# Tuning a nanobody against a Brevundimonas gene transfer agent family protein

The target, a gene transfer agent family protein from Brevundimonas: MSDDRRGVVELPLGDRTIPLRFTWRAIDQLGRVGVIETLDLAASGKPGDMEALARLIVVASGGQVREEELLDGFGLPAAEAYLAVLKAWALASRRPSGVERAANPLIRLWTSLKTLWRRLFRSA

The starting nanobody: QLQLVESGGGLVQAGGSMRLSCAASGSITNYINGWHRQAPGKQRELVAAIFDRITFYDDSVKGRFTISRDNTKNTVYLQMNSLKVEDTAVYYCARVTFGYGKKLYWGQGTQVTVSS

The site is largely helical, with a hydrophobic patch around target L83, L86, W117, L120 and F121, bordered by positively charged K87, K114 and R118. All three binding loops (CDRs) and part of the nanobody's framework meet it.

Numbering is sequential along each chain and follows no antibody scheme. All structures and binding changes here are computed predictions, not measurements. Each variant is built from and compared with the best design so far, called the working design.

## 1. What do I32->M, F51->Y and L104->I do?

They give a predicted loss. Originally, binder I32 and F51 both rest against target L86 and W117, while binder L104 meets target F121 and R122. These mild swaps may disturb a close hydrophobic fit, but the variant cannot be placed reliably and no single swap can be blamed.

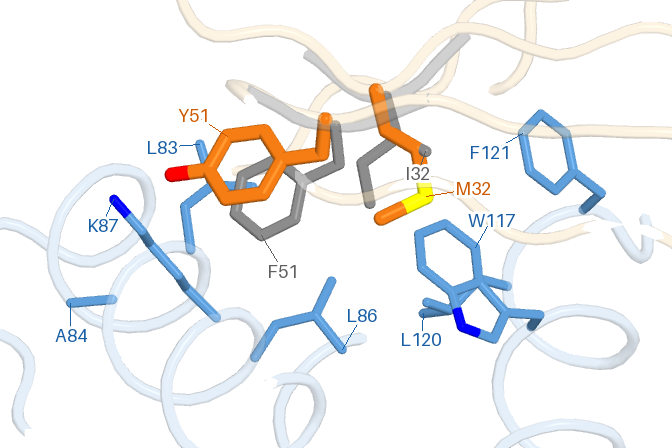
I32->M and F51->Y near target L86, W117 and F121, with old side chains gray, new ones orange and target residues blue. Only one of the repeated predictions is pictured each time, with dashes for its possible hydrogen bonds; only those that persist from model to model count as bonds in the text.

## 2. How do F51->E, D58->W and F98->I fare?

The predicted loss is large. Binder F51 and F98 cover hydrophobic surface around target L83, and binder D58 forms a salt bridge with target R118. The new contacts are uncertain, but putting charge against leucines, removing an ion pair and shrinking an aromatic side chain could each be costly.

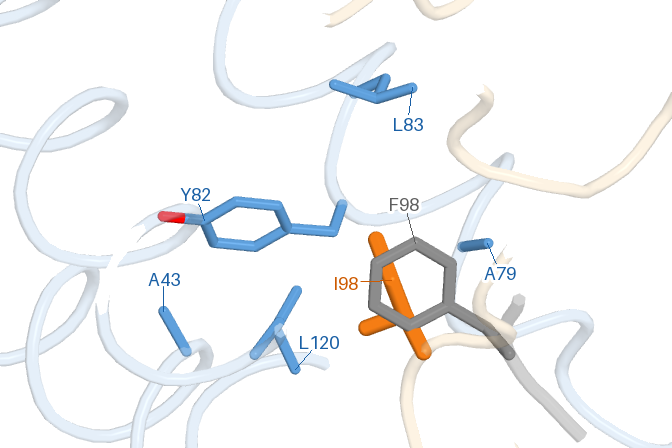
F98->I beside target A79, Y82, L83 and L120.

## 3. What follows from F56->M and F98->L?

A large predicted loss follows. In CDR2, F56 lies against target K114 and W117; in CDR3, F98 sits among target A43, A79, Y82, L83 and L120. No dependable pose emerges. Both replacements are hydrophobic, which suggests that ring shape or size matters at one position or both.

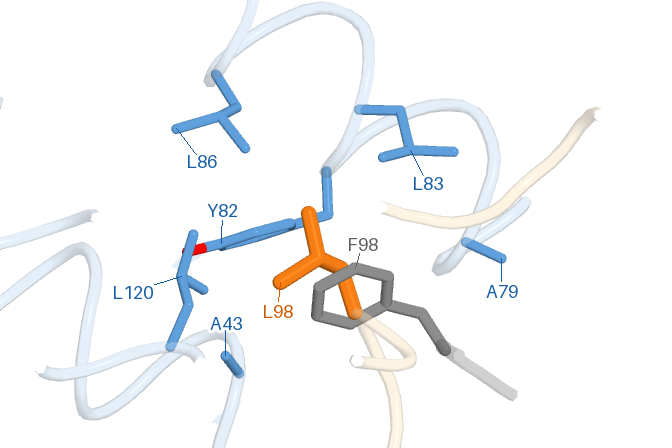
F98->L overlaid on the earlier pose, near target Y82, L83 and L120.

## 4. Does N30->S make a difference?

Predicted binding is essentially unchanged, and the swap is not kept. N30 in CDR1 only grazes target L83 and serine makes no lasting contact, so there seems little to lose.

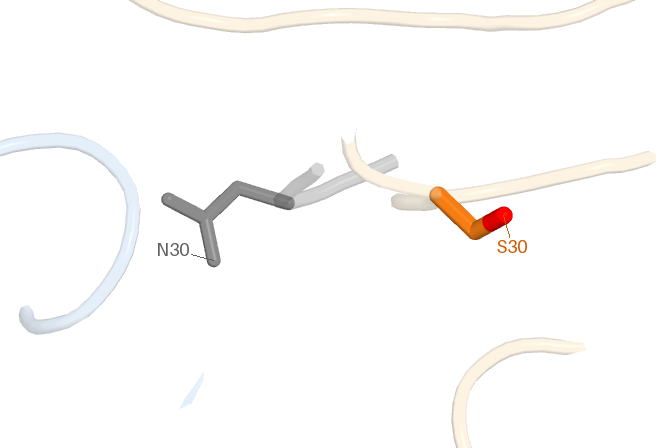
N30->S with the old binder overlaid on the new pose and no target residue close enough to draw.

## 5. What comes of F51->L, F56->Y and Y100->R?

The result is a predicted gain, and this variant becomes the working design. In CDR3, Y100 has no stable partner, whereas R100 forms a salt bridge with target D49. Binder L51 keeps target L86, K87 and W117 but gives up L83, and binder Y56 retains target K114 and W117. Binder D52 also settles against its salt-bridge partner, target K87. The new charge pair is a plausible cause, though no variant isolates it.

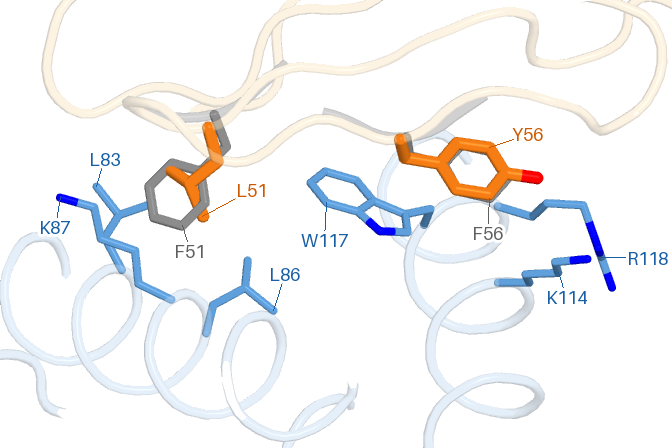
F51->L and F56->Y beside target L86, K87, K114 and W117.

## 6. Where do I32->F, R53->S and F98->H lead?

They lead to a large predicted loss, with no trustworthy pose. Binder I32 nestles among target L83, L86, W117, L120 and F121, where phenylalanine may be too bulky. Histidine may be too polar for the pocket that binder F98 fills. Binder R53 only brushes target R94, making it a weaker suspect.

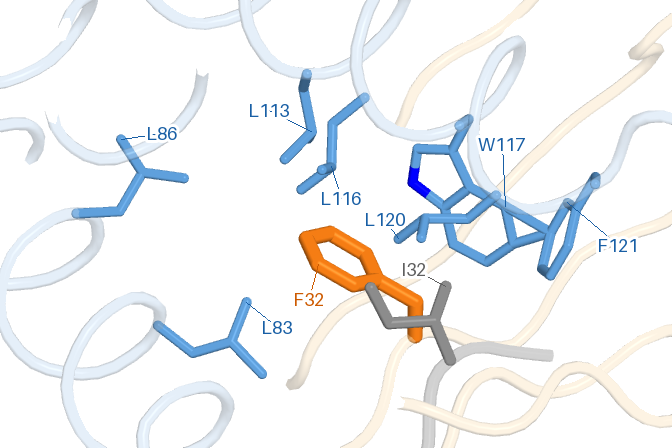
I32->F among target L83, L86, W117, L120 and F121.

## 7. What happens with L51->W and D52->Q?

This CDR2 pair brings a large predicted loss. Glutamine lacks the charge that pairs binder D52 with target K87, and tryptophan may crowd the space leucine occupies beside target L86 and W117. Both explanations are inferences, since the variant's placement is unresolved.

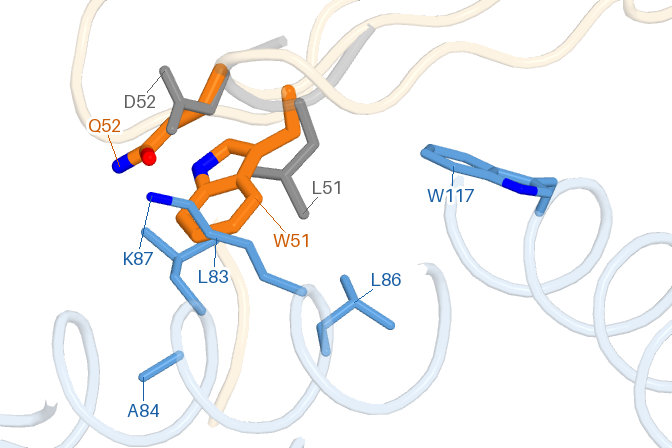
L51->W and D52->Q overlaid on the earlier pose, near target L86, K87 and W117.

## 8. What is the effect of G99->Y?

The prediction stays level, so glycine remains. Binder G99 skims target A78, and tyrosine finds no consistent partner. Binder K102 picks up contact with target L120, without evident benefit.

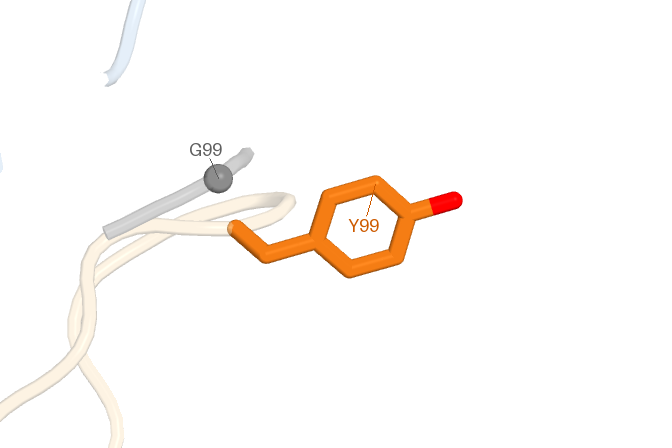
G99->Y, with no target residue close enough to draw.

## 9. How do I32->M, I54->Y and G99->Y combine?

Together they produce a large predicted loss. Binder M32 loses target L83 and L86, and binder Y54 loses target K87. Although binder Y99 now reaches target A79, binder F98 lets go of it, and binder K102 loses its hydrogen bond to the target L120 backbone. G99->Y alone is neutral, so suspicion falls on replacing the isoleucines, whose branched shapes may fit better, or on the combination.

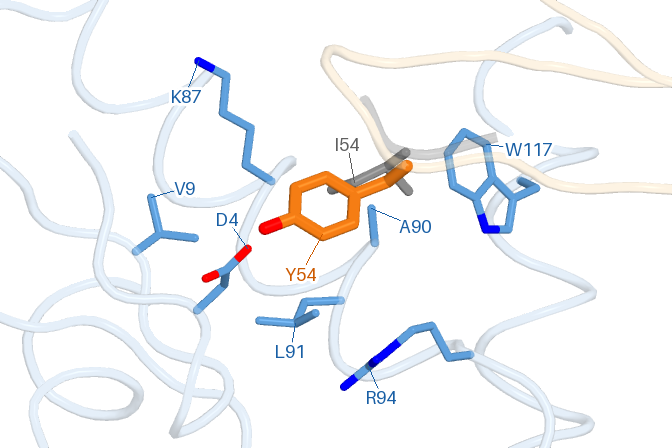
I54->Y near target K87, A90, L91 and R94.

## 10. What do F98->I and K102->S change?

They cause a large predicted loss and leave the pose uncertain. Binder K102 hydrogen-bonds to the backbone of target R119, L120 and R122 at a helix end, a favorable place for positive charge. Serine is probably too short to substitute. The binder also loses its F98 ring, so the effects cannot be separated.

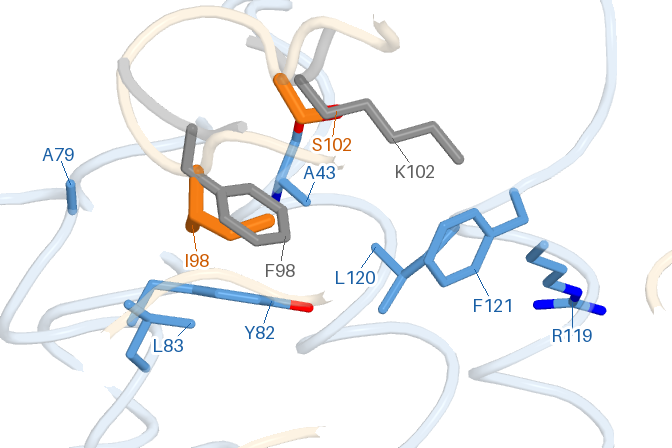
F98->I and K102->S near target A43, Y82, R119 and L120.

## 11. How does the design respond to I54->Y and G101->E?

It suffers a large predicted loss. Binder I54 fits against target K87, A90 and L91, while binder G101 passes lightly over target A43, S44 and G45. With no reliable new pose, crowding by tyrosine and lost flexibility in CDR3 are both possible.

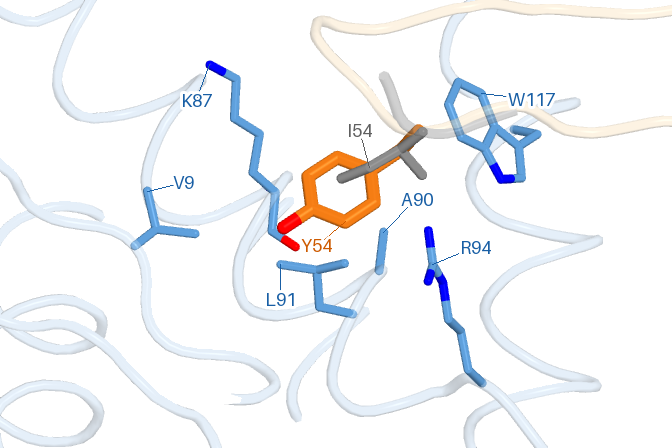
I54->Y overlaid on the earlier pose, beside target K87, A90 and L91.

## 12. What results from N30->L, G34->R and G101->R?

A large predicted loss results, and the complex cannot be modelled with confidence. The original residues make only glancing contacts, binder G34 with target F121. The glycines may matter for their smallness, since arginine adds bulk and charge near an already positive surface.

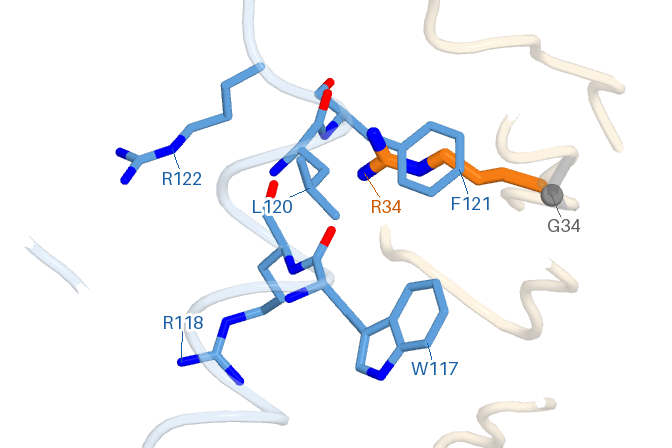
G34->R overlaid on the earlier pose, near target W117, R118, F121 and R122.

## 13. What about N30->D, Y31->K and G34->K?

These CDR1 swaps give a large predicted loss, with no clear pose. Binder N30 and Y31 lie at the edge of target L83, so their contacts explain little. Lysine at binder position 34, like arginine, may intrude on the space target F121 needs.

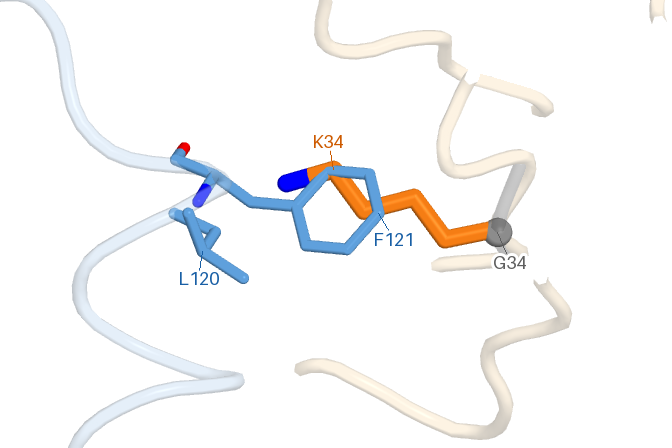
G34->K overlaid on the earlier pose, beside target L120 and F121.

## 14. Does N33->D make a difference?

It yields a predicted gain and joins the working design. This CDR1 position only grazes target F121 before and after. Elsewhere, binder N30 gains target A79, while binder F98 loses target A43. Negative charge may suit the positive site, but the contacts do not explain the gain.

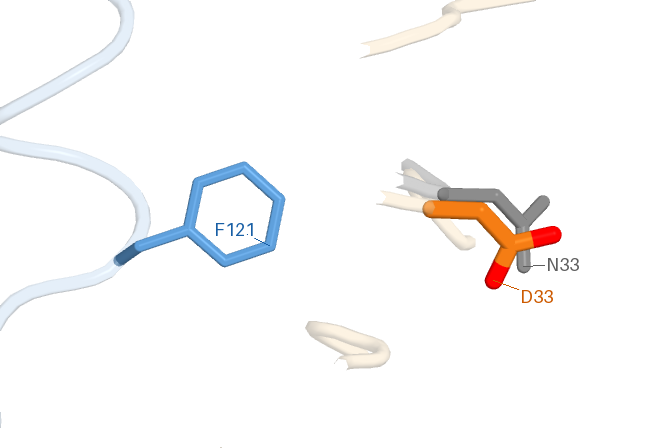
N33->D beside target F121.

## 15. What does F98->T do?

This single swap causes a large predicted loss. Binder F98 fills the pocket formed by target A79, Y82, L83 and L120; with threonine, no convincing pose remains. A small polar side chain probably cannot replace the ring's broad hydrophobic contact.

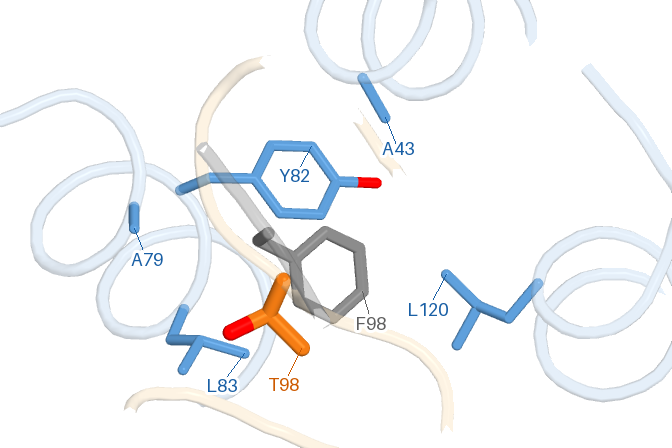
F98->T overlaid on the earlier pose, among target A79, Y82, L83 and L120.

## 16. How do I54->W, D58->Y and K102->F fare?

The variant shows a large predicted loss, and its placement is doubtful. Tyrosine cannot preserve binder D58's salt bridge to target R118, and phenylalanine lacks lysine's amino group for bonding to the target backbone. Tryptophan may also overfill the spot beside target A90 and L91.

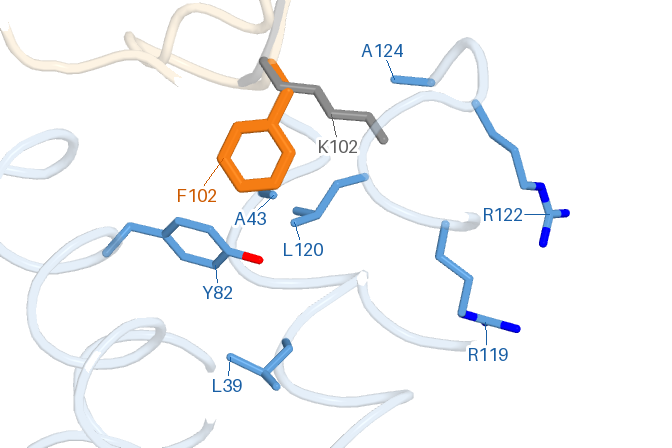
K102->F overlaid on the earlier pose, near target A43, R119, L120 and R122.

## 17. What follows from Y56->F and L104->V?

Predicted binding holds about steady, and neither swap is kept. Either ring at binder position 56 meets target K114 and W117, suggesting the hydroxyl matters little. Binder V104 loses target R122 but retains F121, perhaps the more useful contact.

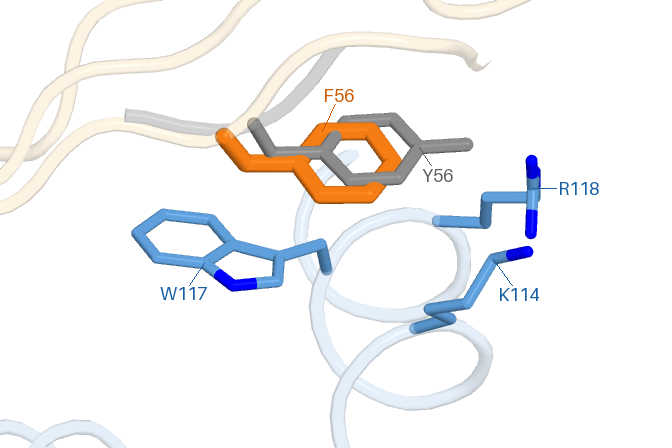
Y56->F beside target K114, W117 and R118.

## 18. What happens with R53->D and T97->V?

They bring a predicted gain, and both are kept. Binder R53 has no stable contact, whereas D53 just reaches target K87; neither residue at binder position 97 holds a contact. Binder I32 trades target L83 for L120. Reversing the charge near a lysine may help, as may valine's influence on CDR3 shape, but neither is tested alone.

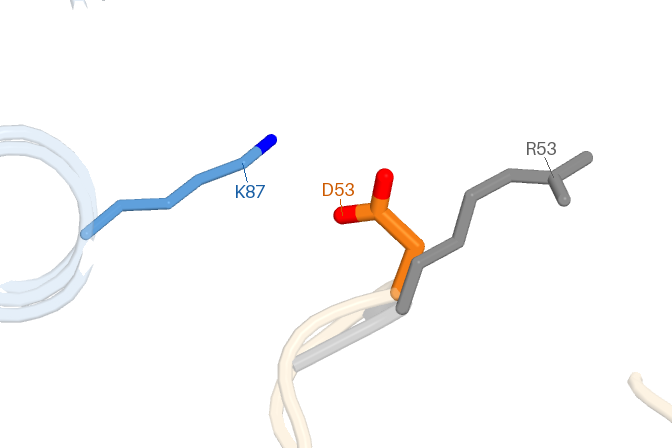
R53->D beside target K87.

## What this target wants from a binder

The best design overall: QLQLVESGGGLVQAGGSMRLSCAASGSITNYIDGWHRQAPGKQRELVAAILDDITYYDDSVKGRFTISRDNTKNTVYLQMNSLKVEDTAVYYCARVVFGRGKKLYWGQGTQVTVSS

It carries N33->D, F51->L, R53->D, F56->Y, T97->V and Y100->R. Its predicted gain over the start is large, and its interface is modelled with moderate confidence.

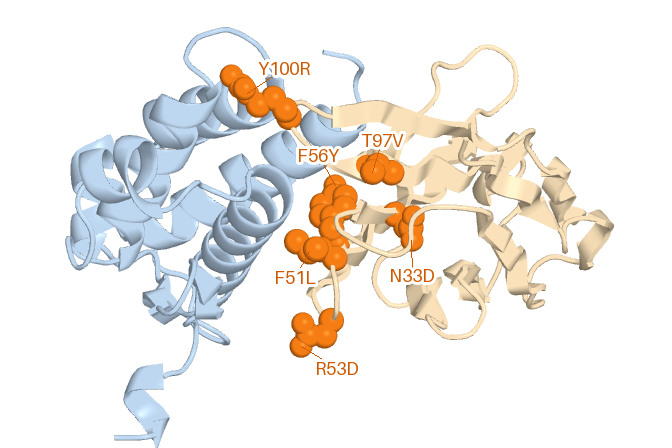
The final complex, with the target pale blue, the binder pale orange and side chains changed from the start as orange spheres.

The predictions favor a closely fitted hydrophobic center. The clearest case is binder F98 against target Y82, L83 and L120: every variant replacing it loses ground. Evidence from combined swaps also supports aliphatic side chains at binder I32, L51 and I54, and phenylalanine or tyrosine at position 56. Binder H36, L46, A49, A94, V96 and L104 surround target F121, though most are untested.

Around that center, the predictions favor complementary charge: binder D52 and D53 near target K87, binder R100 against target D49, and binder K102 bonding to the target backbone. Binder D33 is favored without a clear contact explanation, while the salt bridge from binder D59 to target K114 is untested.

They argue against removing the binder's F98 ring or its D52 and K102 charges, placing tryptophan at position 51 or aromatic bulk at 32 or 54, and replacing G34 or G101 with long charged residues. Except for F98, these cautions rest on swaps made in combination.